Scientist: The target is large ribosomal subunit protein uL29 from Methylococcus capsulatus.

Target sequence: MMKASELRAKQVEELKSTLMDLHREAFSLRMQKATGQLSHFHRIRAVRRDIARVNMVLAEKGGKV

Starting antibody Fv, numbered sequentially along each chain: VH: QVQLVQSGAEVKKPGSSVKVSCKASGGSLRYSAISWVRQAPGQGLEWMGWIRIFTGITNYAQKFQGRVIITADESSNTAYMELNSLKSEDTAVYYCAKHFYIFDSSGGQGYATVFGIWGQGTMVTVSS VL: DIVLTQTPLSLPVSLGDQASISCRSSQSLVHSNGNNLLHWYLQKPGQSPKLLIYKASNRFSGVPDRFSGSGSGTDFTLKISRVEAEDLGVYFCSQTTQSPPYTFGAGTKLELK

Colleague: Every structure and outcome here is a computed prediction, not a laboratory measurement.

Scientist: Should F to L at VH position 103 bind worse than the starting design, our parent?

Colleague: Yes, it's predicted to bind worse. In the parent, this CDR-H3 ring rests against the target's K16 and M20. The leucine design can't be placed reliably, so I can only infer that a smaller side chain covers them less well.

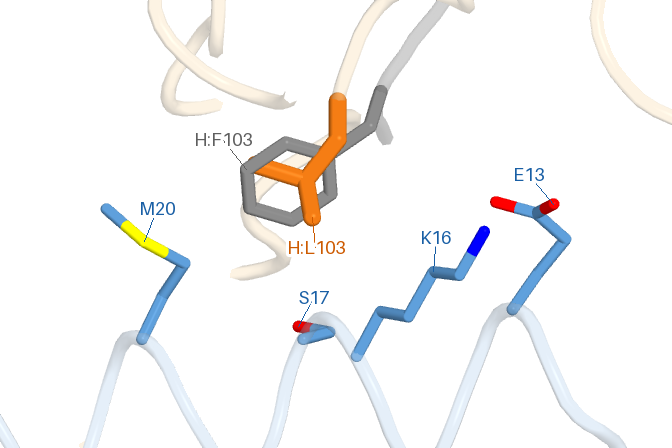
F to L at VH 103 near target E13, K16, S17 and M20, with the old side chain gray, the new one orange and target residues blue. These views use one predicted model apiece and draw its polar contacts as dashes; only those that persist from model to model count as bonds in the text.

Scientist: If I drop S to L at VH position 32, do I miss a better binder?

Colleague: No, predicted binding declines. This CDR-H1 serine just grazes the target's D21, and with leucine the binding geometry is uncertain. A bulky, greasy group may fit poorly beside that carboxylate.

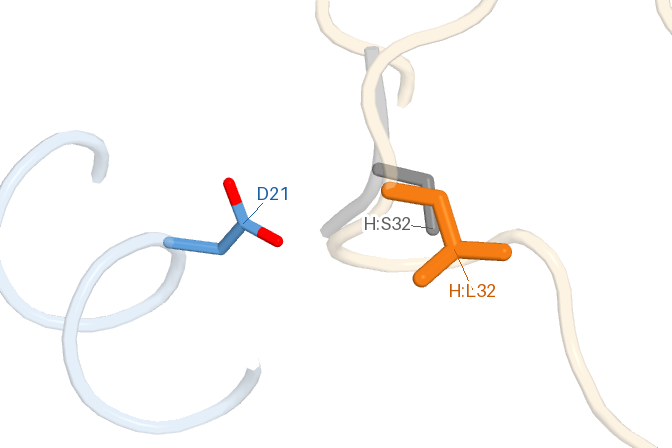
S to L at VH 32, with target D21.

Scientist: Does F to K at VH position 54 make a weaker binder?

Colleague: Yes, a far weaker one in the prediction. The CDR-H2 phenylalanine nestles among the target's E25, L29, R43 and V47. No dependable complex emerges with lysine, which plausibly brings charge to a partly oily patch, close to an arginine.

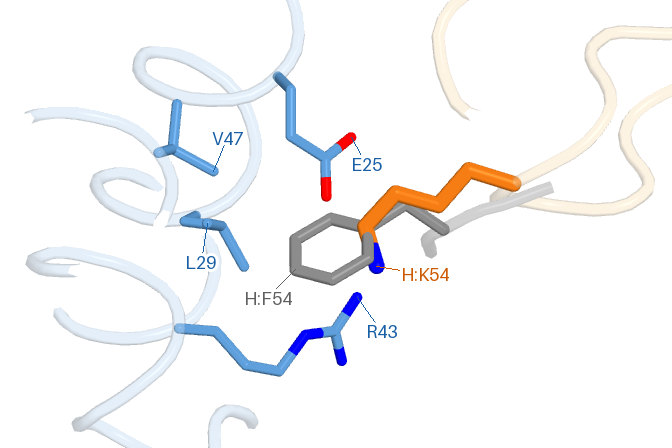
F to K at VH 54, with target E25, L29, R43 and V47.

Scientist: I only have budget for improvements. Does Y to F at VH position 31, with F to L at VH 54, qualify?

Colleague: It doesn't; expected binding goes down. VH Y31 lies against the target's M2, L22, E25, V47 and D50, and hydrogen-bonds to D50. Phenylalanine lacks the hydroxyl for that bond, while leucine removes the ring at 54. The arrangement is uncertain, and either change could be responsible.

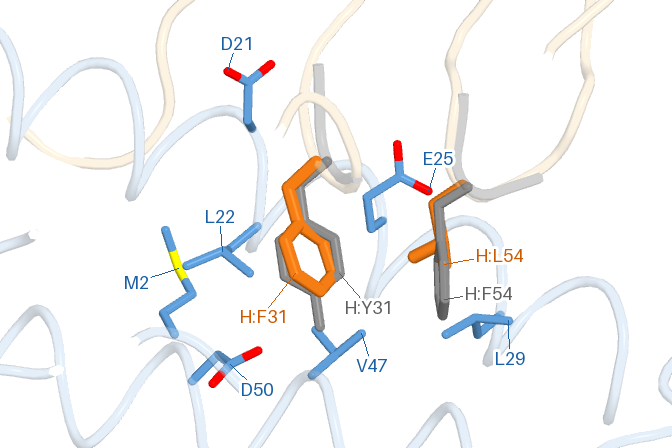
Y to F at VH 31 and F to L at VH 54, overlaid on the parent's pose, with target M2, D21, L22, E25, L29, V47 and D50.

Scientist: Is F to Y at VH position 103, with Y to E at VH 111, better or worse?

Colleague: Worse, as modelled. In the parent, both CDR-H3 rings touch the target's M20, and VH Y111 also leans on and hydrogen-bonds to target R24. Glutamate might pair with that arginine but offers methionine little surface. With no trustworthy structure, I can't separate that from the added hydroxyl at 103.

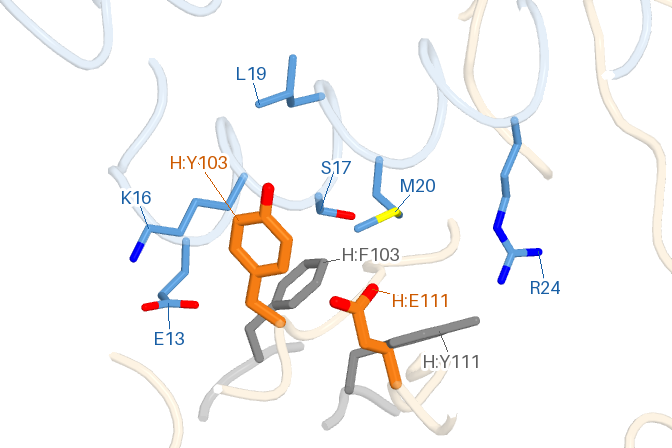
F to Y at VH 103 and Y to E at VH 111, with target E13, K16, S17, L19, M20 and R24.

Scientist: Should S to D at VL position 99 bind worse than the parent?

Colleague: No, it's predicted to bind better. The CDR-L3 serine has no lasting contact with the target, whereas aspartate forms a salt bridge with target R24. The likely benefit is a complementary charge added while the aromatic contacts stay in place. This design becomes the parent.

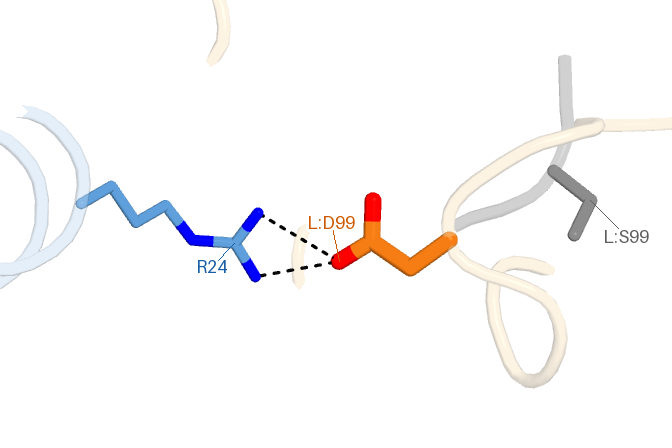
S to D at VL 99, with target R24.

Scientist: Would dropping F to S at VH position 54 mean missing a better binder?

Colleague: No, predicted binding falls steeply. The parent's ring contacts the target's E25, R43 and V47, while the serine design has no well-defined placement. Serine and lysine both fare badly, which suggests that losing the large nonpolar surface matters more than charge alone.

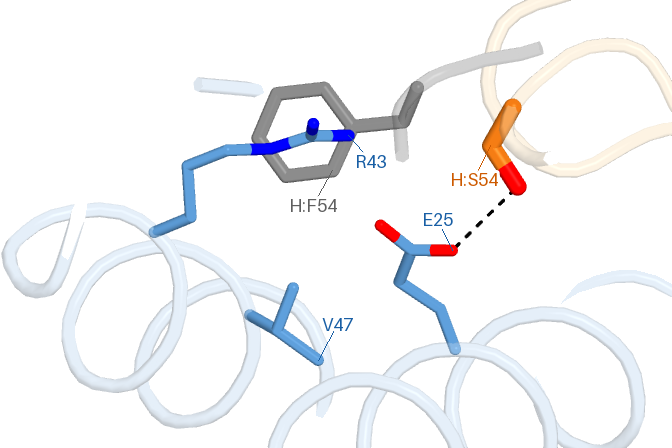
F to S at VH 54, with target E25, R43 and V47.

Scientist: Does T to S at VH position 55 weaken binding?

Colleague: No, the prediction is stronger binding. Threonine hydrogen-bonds to the target's E25 and touches L29. Serine keeps both contacts and adds bonds from its backbone to target E25 and Q32, and the backbone of VH F54 gains one to E25. Losing the methyl group may let CDR-H2 settle closer. This is the new parent.

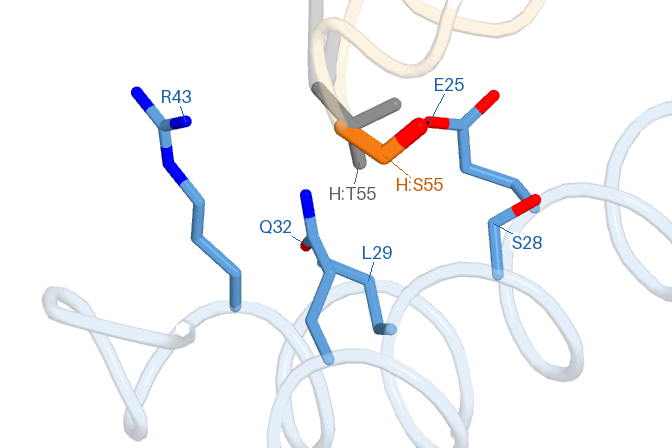
T to S at VH 55, with target E25, S28, L29, Q32 and R43.

Scientist: Does G to L at VH position 116, with H to D at VL 31, earn a place in my budget?

Colleague: It does; computed binding goes up, and both changes carry forward. Neither position, in CDR-H3 and CDR-L1 respectively, makes a persistent target contact before or after, so contacts don't explain the gain. Loop shape or overall charge could matter, but I can't credit either change alone.

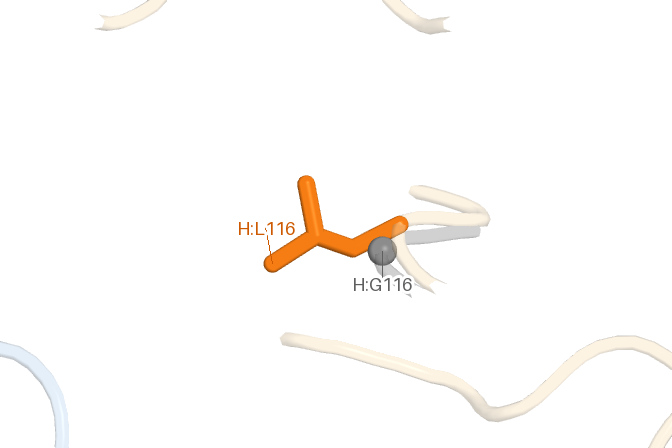
G to L at VH 116, with no target residue close enough to draw.

Scientist: Does Y to E at VH position 31 leave binding better or worse?

Colleague: Worse, by the prediction. Glutamate still touches the target's M2 and L22 but loses E25, V47 and D50, including the hydrogen bond. VH R30 gains a salt bridge to target D50, while VH F54 loses its backbone bond to E25. An acid probably suits these acidic neighbours poorly, and it can't span the patch as tyrosine does.

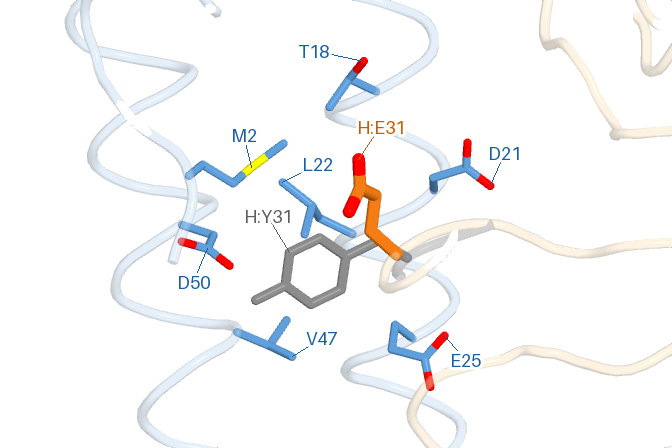
Y to E at VH 31, with target M2, T18, D21, L22, E25, V47 and D50.

Scientist: Should R to I at VH position 52 bind worse than the parent?

Colleague: Yes, it's expected to bind far worse. This CDR-H2 arginine forms salt bridges with the target's D21 and E25, hydrogen-bonds to the D21 backbone, and lies along R24 and E25. The isoleucine design's position is unresolved, but a short hydrocarbon can't supply those polar interactions, which likely explains the drop.

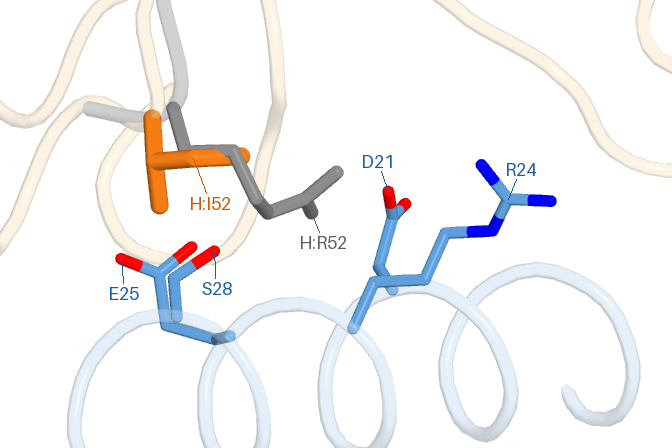
R to I at VH 52, overlaid on the parent's pose, with target D21, R24, E25 and S28.

Scientist: If I drop R to Y at VH position 52, with F to I at VH 54, do I miss a better binder?

Colleague: No, modelled binding declines sharply. Tyrosine still touches the target's R24 and E25 and hydrogen-bonds to R24, but both salt bridges disappear. Isoleucine retains only a contact with target R43. VH Y31 also lets go of target V47 and D50, while VH R30 and Y31 gain bonds to the backbone of target M1 and M2. These apparently don't compensate, though I can't divide the loss between the changes.

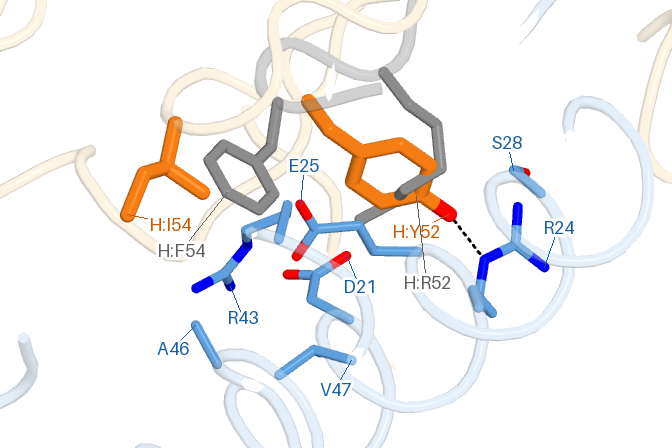
R to Y at VH 52 and F to I at VH 54, with target D21, R24, E25, S28, R43, A46 and V47.

Scientist: Does S to T at VH position 55 make a weaker binder?

Colleague: Yes, weaker in the prediction. Threonine keeps the side-chain bond to target E25 and the L29 contact, but the backbone bonds from VH 54 to E25 and from VH 55 to E25 and Q32 vanish. VH Y111 also stops leaning on target R24. This mirrors the earlier swap and supports the idea that the methyl hinders a close fit.

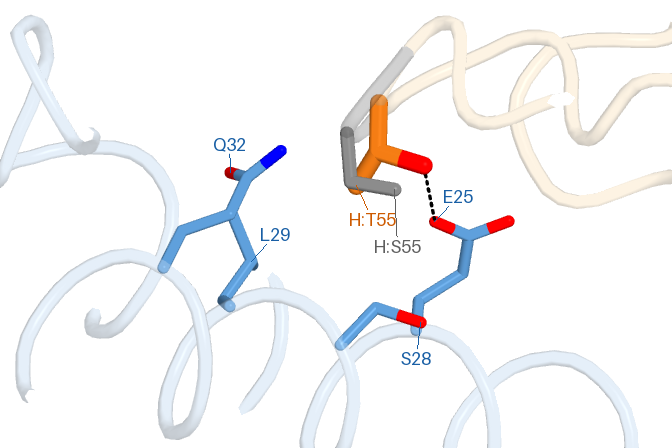
S to T at VH 55, with target E25, S28, L29 and Q32.

Scientist: Does S to T at VH position 55, with Y to I at VH 101, qualify as an improvement?

Colleague: It doesn't; predicted binding goes down. In CDR-H3, isoleucine keeps the backbone bond to target S17 and touches S17 and M20, but lacks tyrosine's reach to D21 and R24. VH 54 and 55 lose their backbone bonds to the target, and VH I57 leaves target S28. Threonine alone is already unfavorable, so the isoleucine's own cost is unclear.

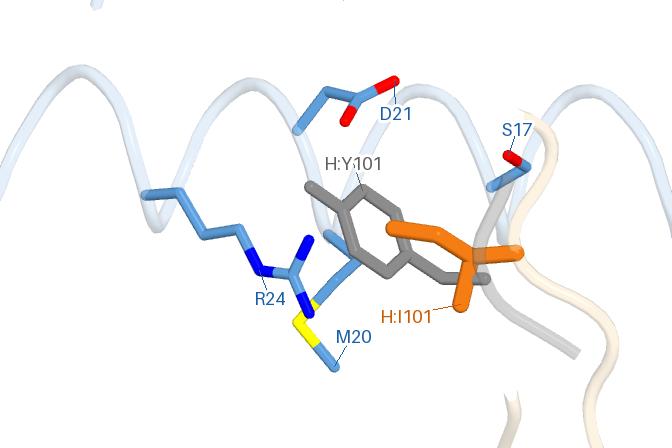
Y to I at VH 101, with target S17, M20, D21 and R24.

Scientist: Is R to L at VH position 30 better or worse?

Colleague: Neither; predicted binding looks about equal, so the parent stays. Both side chains only brush the target's M1 and E25, suggesting that this CDR-H1 position contributes little.

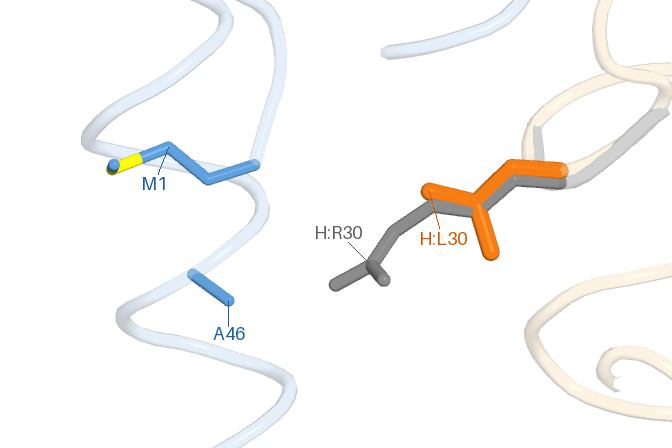
R to L at VH 30, with target M1 and A46.

Scientist: Which design comes out best overall?

Colleague: The one combining S to D at VL 99, T to S at VH 55, G to L at VH 116 and H to D at VL 31. It's predicted to bind far better than the start, with a confidently modelled interface.

Its sequence is: VH: QVQLVQSGAEVKKPGSSVKVSCKASGGSLRYSAISWVRQAPGQGLEWMGWIRIFSGITNYAQKFQGRVIITADESSNTAYMELNSLKSEDTAVYYCAKHFYIFDSSGGQGYATVFLIWGQGTMVTVSS VL: DIVLTQTPLSLPVSLGDQASISCRSSQSLVDSNGNNLLHWYLQKPGQSPKLLIYKASNRFSGVPDRFSGSGSGTDFTLKISRVEAEDLGVYFCSQTTQDPPYTFGAGTKLELK

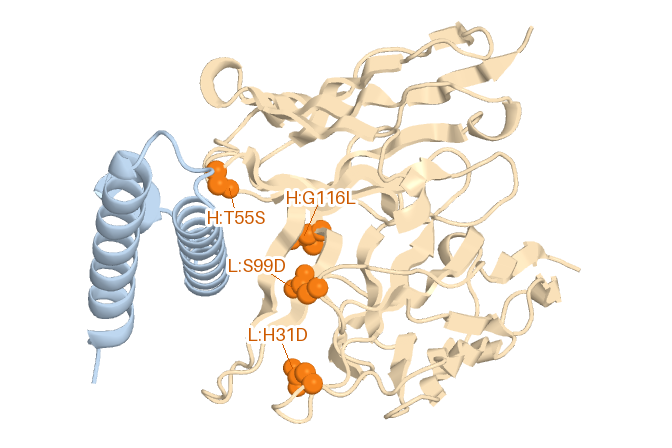
The whole final complex, with the target pale blue, the binder pale orange and side chains that differ from the start as orange spheres.

Scientist: So what does this target want from a binder?

Colleague: The predictions favor aromatic rings against its helices, with matched charges alongside. Keep arginine at VH 52 for the target's D21 and E25, and aspartate at VL 99 for its R24. Keep phenylalanine at VH 54 against target L29, R43 and V47, and tyrosine at VH 31 reaching from target M2 to D50. Serine at VH 55 seems to let the loop's backbone bond to the target.

In CDR-H3, F100, Y101, F103 and Y111 cover the target from E14 to R24, though only F103 is changed on its own. VH L116 and VL D31 are favored as a pair, for unclear reasons.

The predictions argue against small or charged replacements at VH 54, an acid at VH 31, losing the positive charge at VH 52, leucine at VH 32 or 103, and even one extra methyl at VH 55.